Biochemist: The target is bacterial PurS, a subunit of phosphoribosylformylglycinamidine synthase: MYKVKVYVTLREGILDPQGVAIKQSLAQLGYSEVQDVRAGKYLELLIEKTDRDLDDVIREVCGRVLSNPVIEDYRYEIEECVAP

The starting nanobody is: QVQLQESGGGLVQPGGSLRLSCAASGLTSSSSVMGWFRQAPGKEREFVAMIRSIYDSTDYADSVKGRFTISRDNGKNTVYLQMDSLKPEDTAVYYCAASDRYIVGDDGEVPYDSWGQGTQVTVSS

Predicted structure:
Amino acid sequence: MYKVKVYVTLREGILDPQGVAIKQSLAQLGYSEVQDVRAGKYLELLIEKTDRDLDDVIREVCGRVLSNPVIEDYRYEIEECVAP
Amino acid sequence: QVQLQESGGGLVQPGGSLRLSCAASGLTSSSSVMGWFRQAPGKEREFVAMIRSIYDSTDYADSVKGRFTISRDNGKNTVYLQMDSLKPEDTAVYYCAASDRYIVGDDGEVPYDSWGQGTQVTVSS
């Protein structure tokens, strides 16, 4: 078993309405020093190794399901899962 | 902190073989990677080969596929680069590199953050 950490973020230049809303809320609460907020996704996958190349599987899943490749970038890291 | 020690460089005739070694200390994560890069005089440093610390995941530059083999010592942080069928264009300083966390992206990779001092490989007729 492998643990895969996936980080999905908006590409530079893409408008982030959630980030704008969070920035406005922070300013109202007195945290005007926060000049920008960009929201993203963090996912942890538990994957069994099969005959398929693990990097190919992860790239396929990230590109087809976990991100919108038009507006988002993804990154991933593969760790060995320590079984109890 | 990660420390890398290369060895095995030298002078060899075309068609010959050399084996480079890189001993690492300080790598702690199963997501780590080690690899080899090379830099010929007047050229940019280029990727040669890499190996993950988990399962049999390797990659090679097109220019060395079928001639070079990267491997890892069982249970240790020592990597080898077996170089066969050497050509004059393989002449370069070869650098061992590592990262304790290998993160792969569709927009780029985190650069290798630890480097050895380099070992000279010369292929001369």
């Amino acid at each position: 078993m492998y643990k895969v950490k996936v980080y999905v973020t908006l590409r530079e230049g893409i408008l982030d309405p959630q980030g704008v809303a969070i920035k406005q809320s922070l300013a109202q609460l007195g945290y005007s020093e926060v000049q920008d907020v960009r929201a993203g996704k963090y996912l942890e996958l538990l994957i069994e190794k099969t005959d398929r190349d693990l990097d190919d599987v992860i790239r396929e899943v990230c590109g087809r399901v976990l991100s919108n490749p038009v507006i988002e970038d993804y990154r991933y890291e593969i760790e060995e899962c320590v079984a109890p | 902190q990660v420390q890398l020690q290369e060895s095995g460089g030298g002078l060899v005739q075309p068609g010959g073989s050399l084996r480079l070694s890189c001993a690492a200390s300080g790598l702690t994560s199963s997501s780590s990677v080690m690899g080899w890069f090379r830099q010929a005089p007047g050229k940019e440093r280029e990727f040669v080969a890499m190996i993950r610390s988990i399962y049999d995941s390797t990659d090679y530059a097109d220019s060395v596929k079928g001639r070079f083999t990267i491997s890892r010592d069982n249970g240790k942080n020592t990597v080898y680069l077996q170089m066969d069928s050497l050509k004059p264009e393989d002449t370069a300083v070869y650098y061992c590199a590592a990262s304790d966390r290998y993160i792969v992206g569709d927009d780029g990779e985190v650069p290798y953050d630890s480097w050895g001092q380099g070992t000279q490989v010369t292929v001369s007729s």

How does it sit?

Structural biologist: All the structures and effects I describe come from a prediction model, so real binding may differ. Residues are numbered sequentially along each chain. The nanobody's CDR3 loop runs along an acidic target strand, with binder Val104 and Asp106 pairing backbone to backbone with target Tyr76 and Tyr74. CDR2 lies against target Tyr2, Ile78 and the helix carrying Asp55, while CDR1 reaches target Glu77 and Glu80.

Biochemist: What does changing the binder's arginine 101 to glycine do?

Structural biologist: It is expected to reduce affinity greatly. This CDR3 arginine forms a salt bridge with target Glu77. Glycine offers neither charge nor side chain, and the variant has no reliable placement.

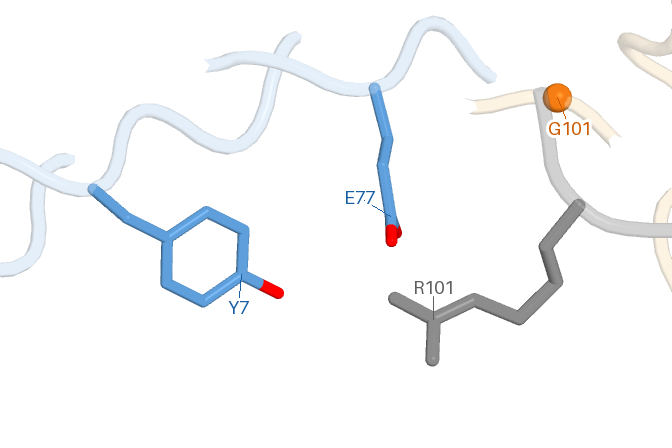
Arginine 101 to glycine near target Tyr7 and Glu77, with the old side chain gray, the new residue orange and target residues blue. Throughout, dashed lines are the polar contacts of just the one model drawn; the text counts only contacts that most of the models share.

Biochemist: And tyrosine 55 to serine, in CDR2?

Structural biologist: Predicted binding is sharply reduced. The tyrosine rests against target Tyr2 and Leu54 and hydrogen-bonds to target Asp55. Serine is probably too short for either job, though the new arrangement is uncertain.

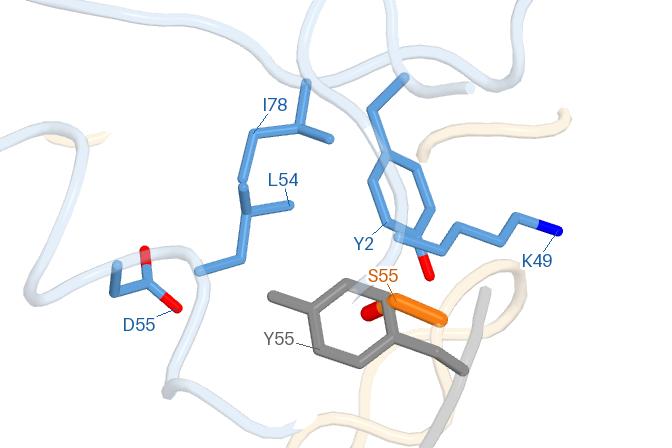
Tyrosine 55 to serine beside target Tyr2, Leu54 and Asp55.

Biochemist: What about serine 31 to threonine with aspartate 106 to glycine?

Structural biologist: A large loss of affinity is predicted. Binder Ser31 in CDR1 hydrogen-bonds to target Glu77, and binder Asp106 lies against target Asp73 and Tyr74. Glycine might loosen the strand pairing, but no clear complex emerges and the two effects cannot be separated.

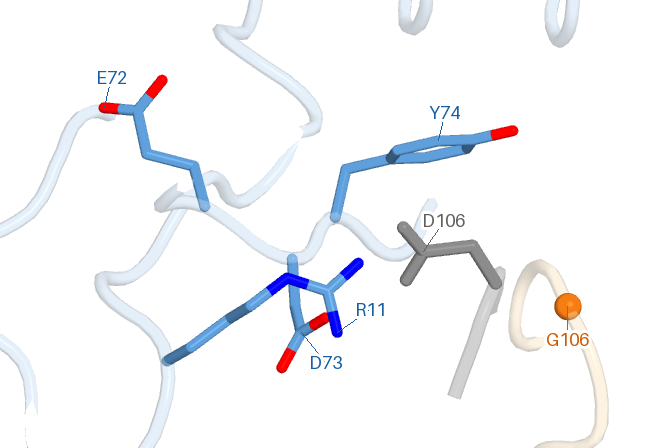
Aspartate 106 to glycine near target Asp73 and Tyr74.

Biochemist: Serine 30 to asparagine, together with isoleucine 103 to valine?

Structural biologist: Predicted binding falls steeply. Ser30 in CDR1 hydrogen-bonds to the backbone of target Glu80, and Ile103 in CDR3 leans on target Arg75 and Glu77. A longer polar group or a smaller hydrophobic one could spoil the fit, but the new contacts are too uncertain to tell.

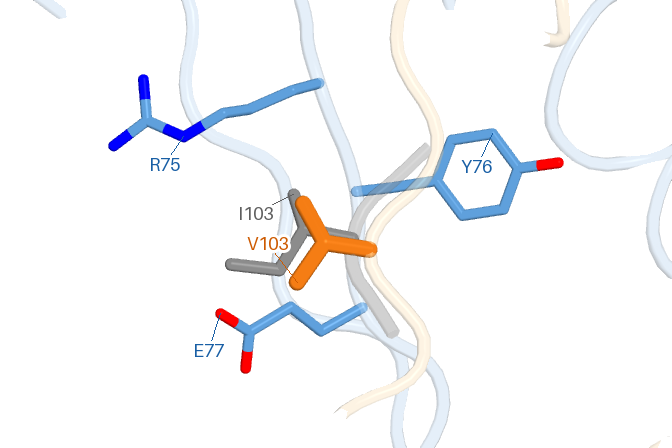
Isoleucine 103 to valine beside target Arg75, Tyr76 and Glu77.

Biochemist: And serine 30 to aspartate alone?

Structural biologist: That is expected to reduce affinity. It puts a negative charge where serine meets target Glu80, so repulsion is plausible, although the variant's position is unresolved.

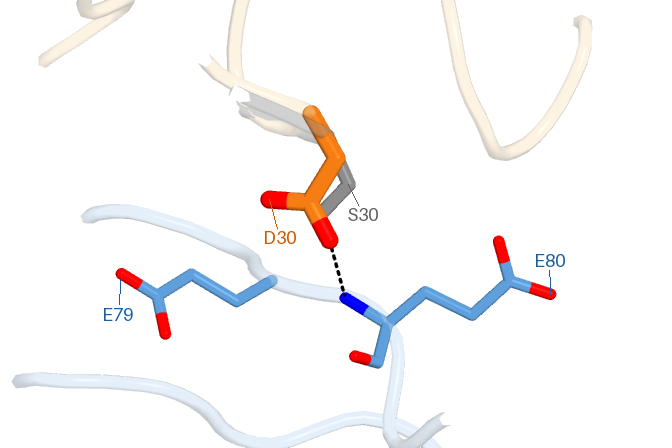
Serine 30 to aspartate near target Glu79 and Glu80.

Biochemist: In CDR3, how does glycine 105 to proline fare?

Structural biologist: Predicted binding is greatly reduced, with no dependable placement. Glycine only grazes target Tyr74 and Arg75, but it sits between the binder's strand-pairing residues. Proline's constrained backbone may distort that pairing.

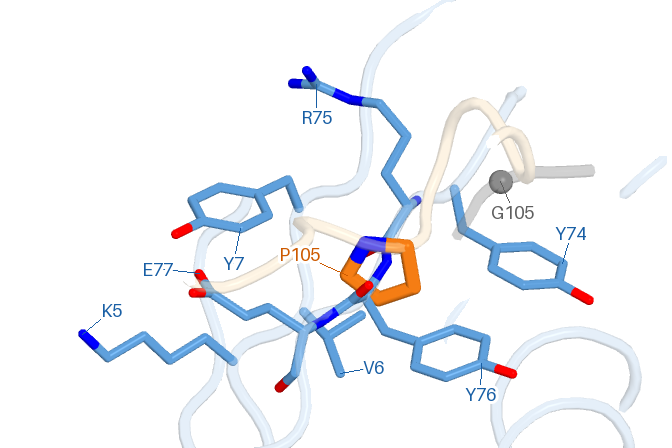
Glycine 105 to proline, laid onto the earlier design's pose, near target Tyr74, Arg75 and Tyr76.

Biochemist: And glycine 105 to serine?

Structural biologist: Predicted binding is essentially unchanged. Serine skims target Tyr74 and Arg75 just as glycine does, suggesting that a small side chain fits but adds little. The starting sequence remains the best design so far.

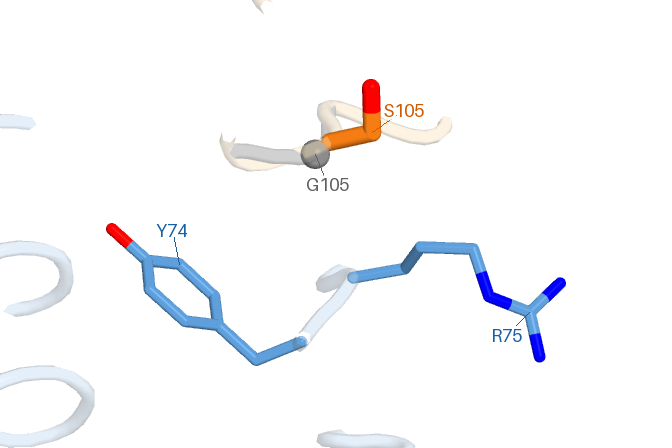
Glycine 105 to serine beside target Tyr74 and Arg75.

Biochemist: What of arginine 52 to lysine with tyrosine 55 to isoleucine?

Structural biologist: Together they are expected to reduce affinity severely. Arg52 in CDR2 forms a salt bridge with target Asp55 and touches target Ile78. Lysine keeps the charge with a different reach, while isoleucine lacks the ring and hydroxyl that tyrosine offers target Tyr2, Leu54 and Asp55. Either could matter, and the complex is poorly defined.

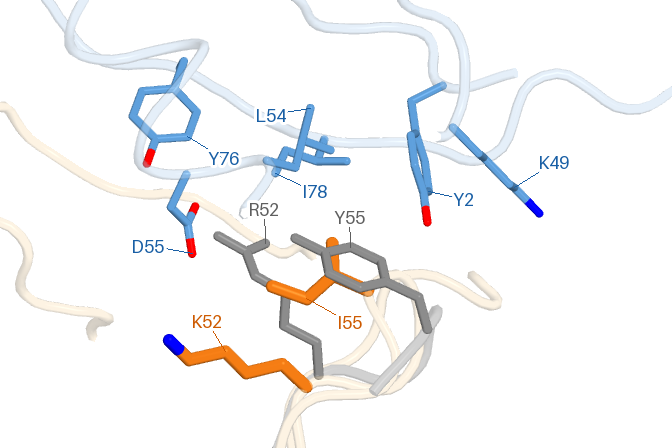
Arginine 52 to lysine and tyrosine 55 to isoleucine near target Tyr2, Asp55 and Ile78.

Biochemist: Aspartate 106 to tyrosine?

Structural biologist: Modelled affinity drops a long way. The aspartate sits close to target Asp73, so removing its charge might seem helpful, yet no convincing fit results. The ring may be too bulky beside target Asp73 and Tyr74, or aspartate itself may support the loop.

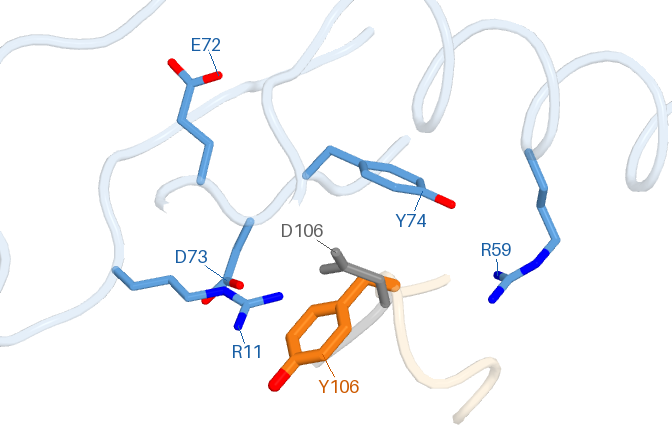
Aspartate 106 to tyrosine near target Arg59, Asp73 and Tyr74.

Biochemist: Back in CDR2, what about isoleucine 54 to phenylalanine?

Structural biologist: Predicted binding is reduced. The isoleucine nestles against target Tyr2 and Ile78. Phenylalanine is also hydrophobic, but its larger, flat ring may suit that patch less well than a branched chain. That remains an inference, since the variant cannot be placed with confidence.

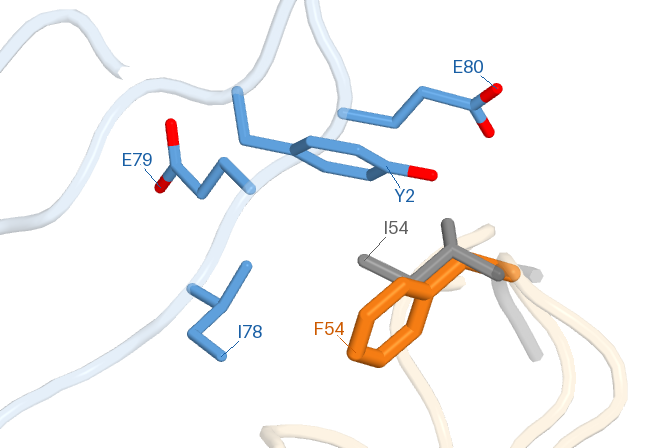
Isoleucine 54 to phenylalanine near target Tyr2, Ile78, Glu79 and Glu80.

Biochemist: Glycine 105 to tyrosine?

Structural biologist: Predicted binding is improved, making this the best design so far and the basis for what follows. Where glycine makes only glancing contact, tyrosine lies against target Arg75, and its backbone hydrogen-bonds to target Arg59. Binder Tyr102 also gains a hydrogen bond and close contact with target Asp55, plus backbone pairing with target Ile78. In CDR1, Ser30 lets go of target Glu80, and Ser31 loses its hydrogen bond to target Glu77. Closer seating of CDR3 apparently outweighs those losses.

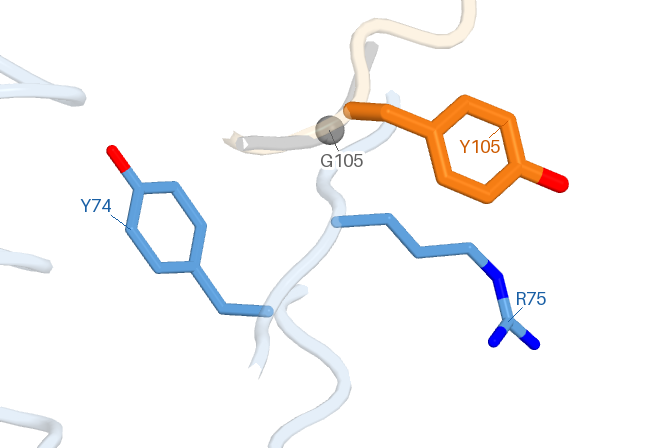
Glycine 105 to tyrosine beside target Tyr74 and Arg75.

Biochemist: On that design, what does tyrosine 55 to arginine do?

Structural biologist: It is expected to reduce affinity sharply. The tyrosine sits against target Tyr2, Leu54 and Asp55 and hydrogen-bonds to that aspartate. Arginine could in principle pair with the acid, but no trustworthy complex emerges. Taken with the serine variant, this suggests that the site depends on the aromatic ring and the hydroxyl it positions.

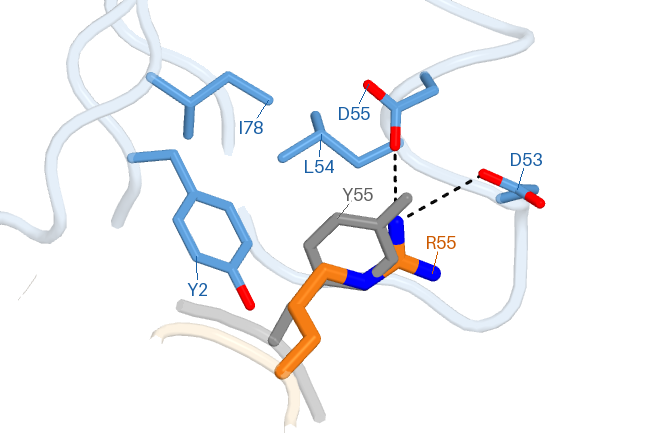
Tyrosine 55 to arginine near target Tyr2, Asp53, Leu54 and Asp55.

Biochemist: How about arginine 101 to alanine with glycine 108 to aspartate?

Structural biologist: Predicted binding is heavily reduced. Alanine cannot keep the salt bridge with target Glu77. Gly108 in CDR3 only brushes target Arg59, and aspartate there adds negative charge near a mostly acidic surface. The lost bridge would fit the earlier result at position 101, but the new contacts are unclear and either substitution could contribute.

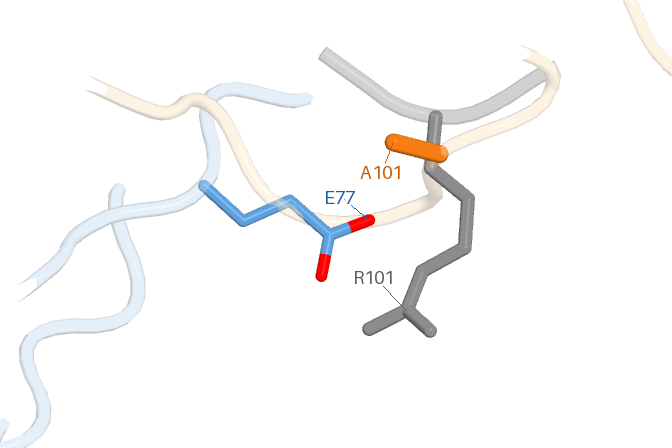
Arginine 101 to alanine, laid onto the earlier design's pose, beside target Glu77.

Biochemist: And serine 31 to aspartate with arginine 101 to alanine?

Structural biologist: Again a large drop in affinity is expected. By now binder Ser31 merely skims target Ile78, Glu79 and Glu80, and aspartate could be repelled by those glutamates. Alanine again removes the partner of target Glu77. The complex is too uncertain to divide the blame, though every variant lacking binder Arg101 fares much worse.

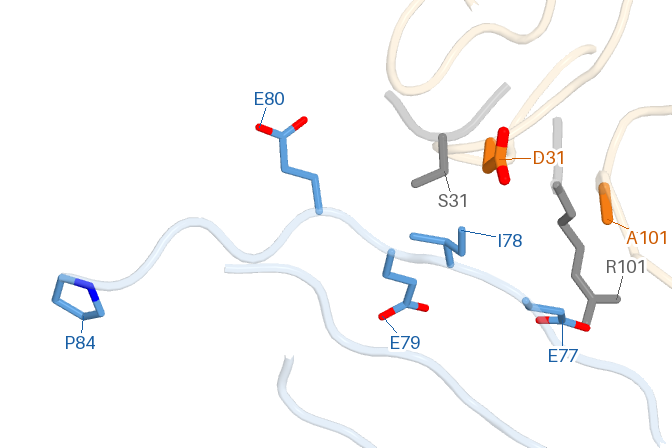
Serine 31 to aspartate and arginine 101 to alanine near target Glu77, Ile78, Glu79 and Glu80.

Biochemist: What happens with tyrosine 105 to asparagine?

Structural biologist: Predicted binding is reduced, so tyrosine stays. Asparagine keeps the backbone hydrogen bond to target Arg59 but loses the contact with target Arg75. An aromatic ring offers a broad face for an arginine to lie against, and that contact is probably part of tyrosine's advantage.

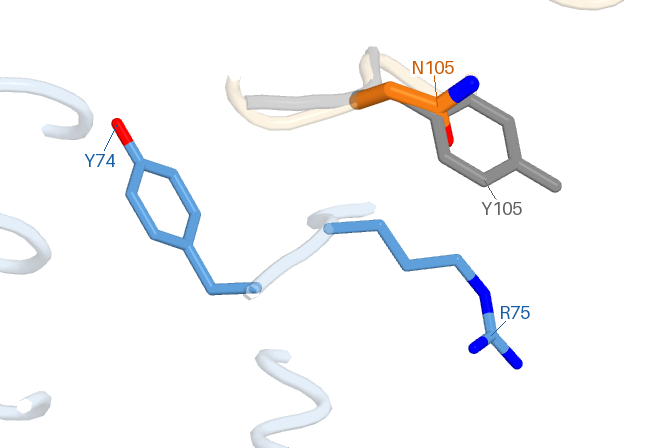
Tyrosine 105 to asparagine beside target Tyr74 and Arg75.

Biochemist: Further along CDR3, glutamate 109 to arginine?

Structural biologist: This substitution is expected to enhance affinity, and it joins Tyr105 in the best design so far. Neither residue makes a lasting contact with the target, so the contacts do not explain the gain. Reversing the charge may improve long-range attraction to the acidic site.

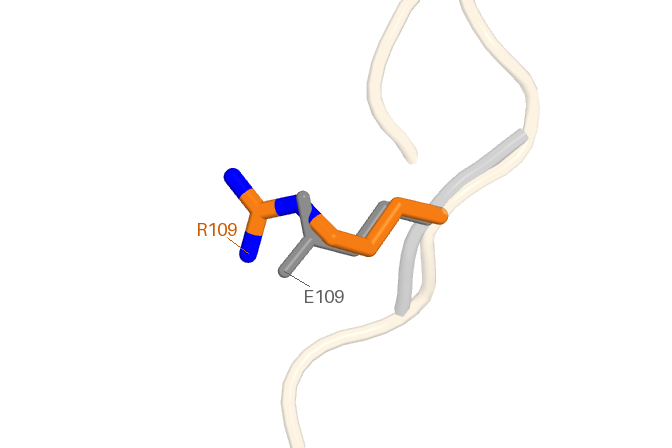
Glutamate 109 to arginine, with no target residue close enough to be drawn.

Biochemist: Serine 53 to isoleucine, along with aspartate 100 to serine?

Structural biologist: Predicted binding is improved, and both are carried into the best design so far. Neither position, 53 in CDR2 or 100 in CDR3, consistently touches the target before or after, but binder Tyr55 gains a contact with target Lys49. Isoleucine might adjust the shape of CDR2, and losing an aspartate might ease repulsion. Neither substitution can be credited alone.

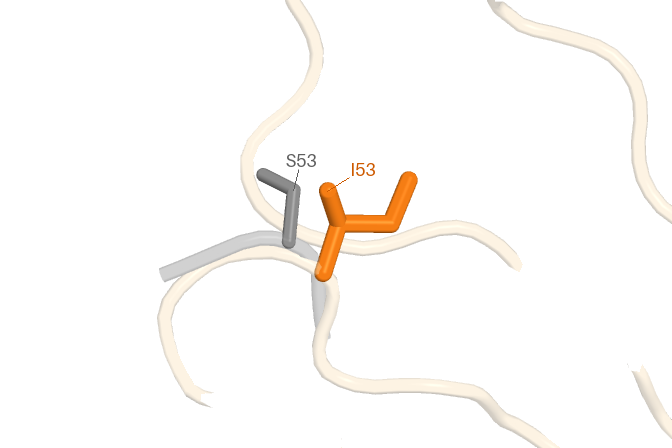
Serine 53 to isoleucine, with no target residue close enough to be drawn.

Biochemist: What about tyrosine 105 to proline?

Structural biologist: A steep loss of affinity is predicted. Proline removes the aromatic ring that lies on target Arg75, and it may bend the backbone that bonds to target Arg59. The variant finds no settled position, just as when proline replaces glycine here, which points to backbone strain as well as lost contact.

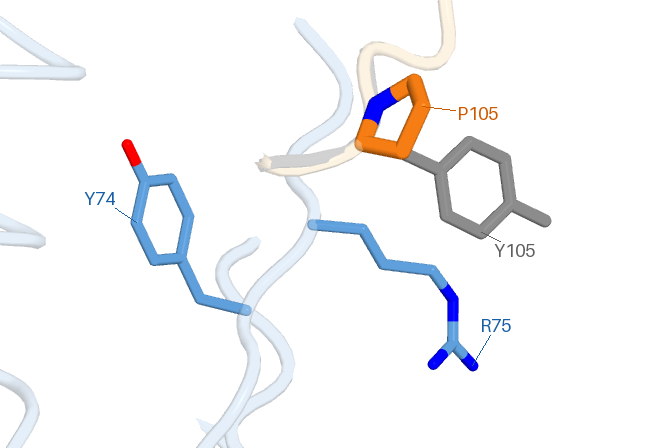
Tyrosine 105 to proline beside target Tyr74 and Arg75.

Biochemist: And tyrosine 102 to valine with aspartate 106 to asparagine?

Structural biologist: The pair is expected to reduce affinity greatly. Tyr102 in CDR3 hydrogen-bonds to target Asp55, and it both rests on target Ile78 and pairs with its backbone. Valine has neither the reach nor the hydroxyl. Binder Asp106 hydrogen-bonds to target Arg59 and Tyr74, and asparagine keeps its size while dropping the charge near target Asp73. With both changed and no reliable structure, the cause stays open.

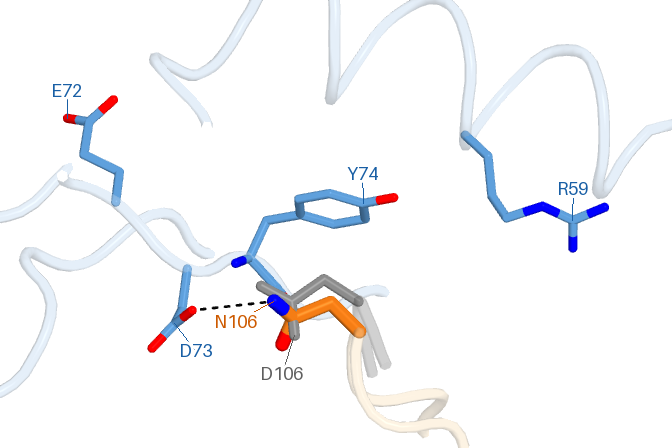
Aspartate 106 to asparagine near target Arg59, Asp73 and Tyr74.

Biochemist: Which design is best overall?

Structural biologist: The one combining glycine 105 to tyrosine, glutamate 109 to arginine, serine 53 to isoleucine and aspartate 100 to serine. Its predicted binding is greatly improved over the start, and its interface is modelled with confidence. Its sequence is: QVQLQESGGGLVQPGGSLRLSCAASGLTSSSSVMGWFRQAPGKEREFVAMIRIIYDSTDYADSVKGRFTISRDNGKNTVYLQMDSLKPEDTAVYYCAASSRYIVYDDGRVPYDSWGQGTQVTVSS

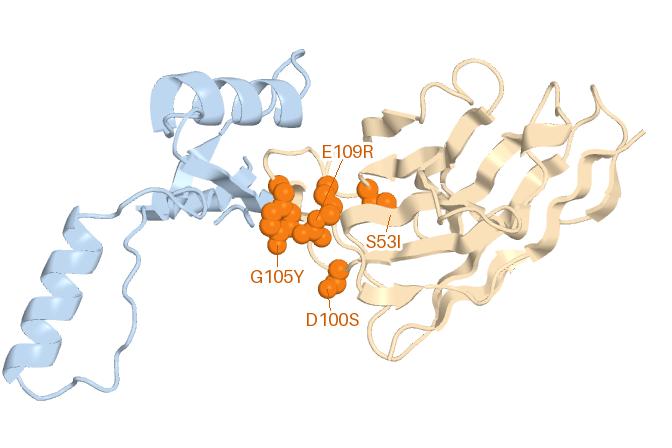
The whole final complex, with the target pale blue, the binder pale orange and the side chains that differ from the start as orange spheres.

Biochemist: So what does this target want from a binder?

Structural biologist: The predictions favor a CDR3 that pairs with the target strand, through the backbones of binder Tyr102, Val104 and Asp106 against target Ile78, Tyr76 and Tyr74. Along it they favor arginine at 101 for the salt bridge to target Glu77, with isoleucine at 103 beside it, tyrosine at 102 reaching target Asp55, and an aromatic ring at 105 on target Arg75. Aspartate at 106 stays despite the like charge nearby.

In CDR2, they favor arginine at 52 facing target Asp55, a branched hydrophobic residue at 54 on target Ile78, and tyrosine at 55 against target Tyr2, Leu54 and Asp55. The starting CDR1 contacts appear dispensable once CDR3 sits closely, and less negative charge just outside the interface seems to help.

They argue against proline at 105, bulkier rings at 54 or 106, an acidic residue beside target Glu80, and giving up binder Arg101 or Tyr55.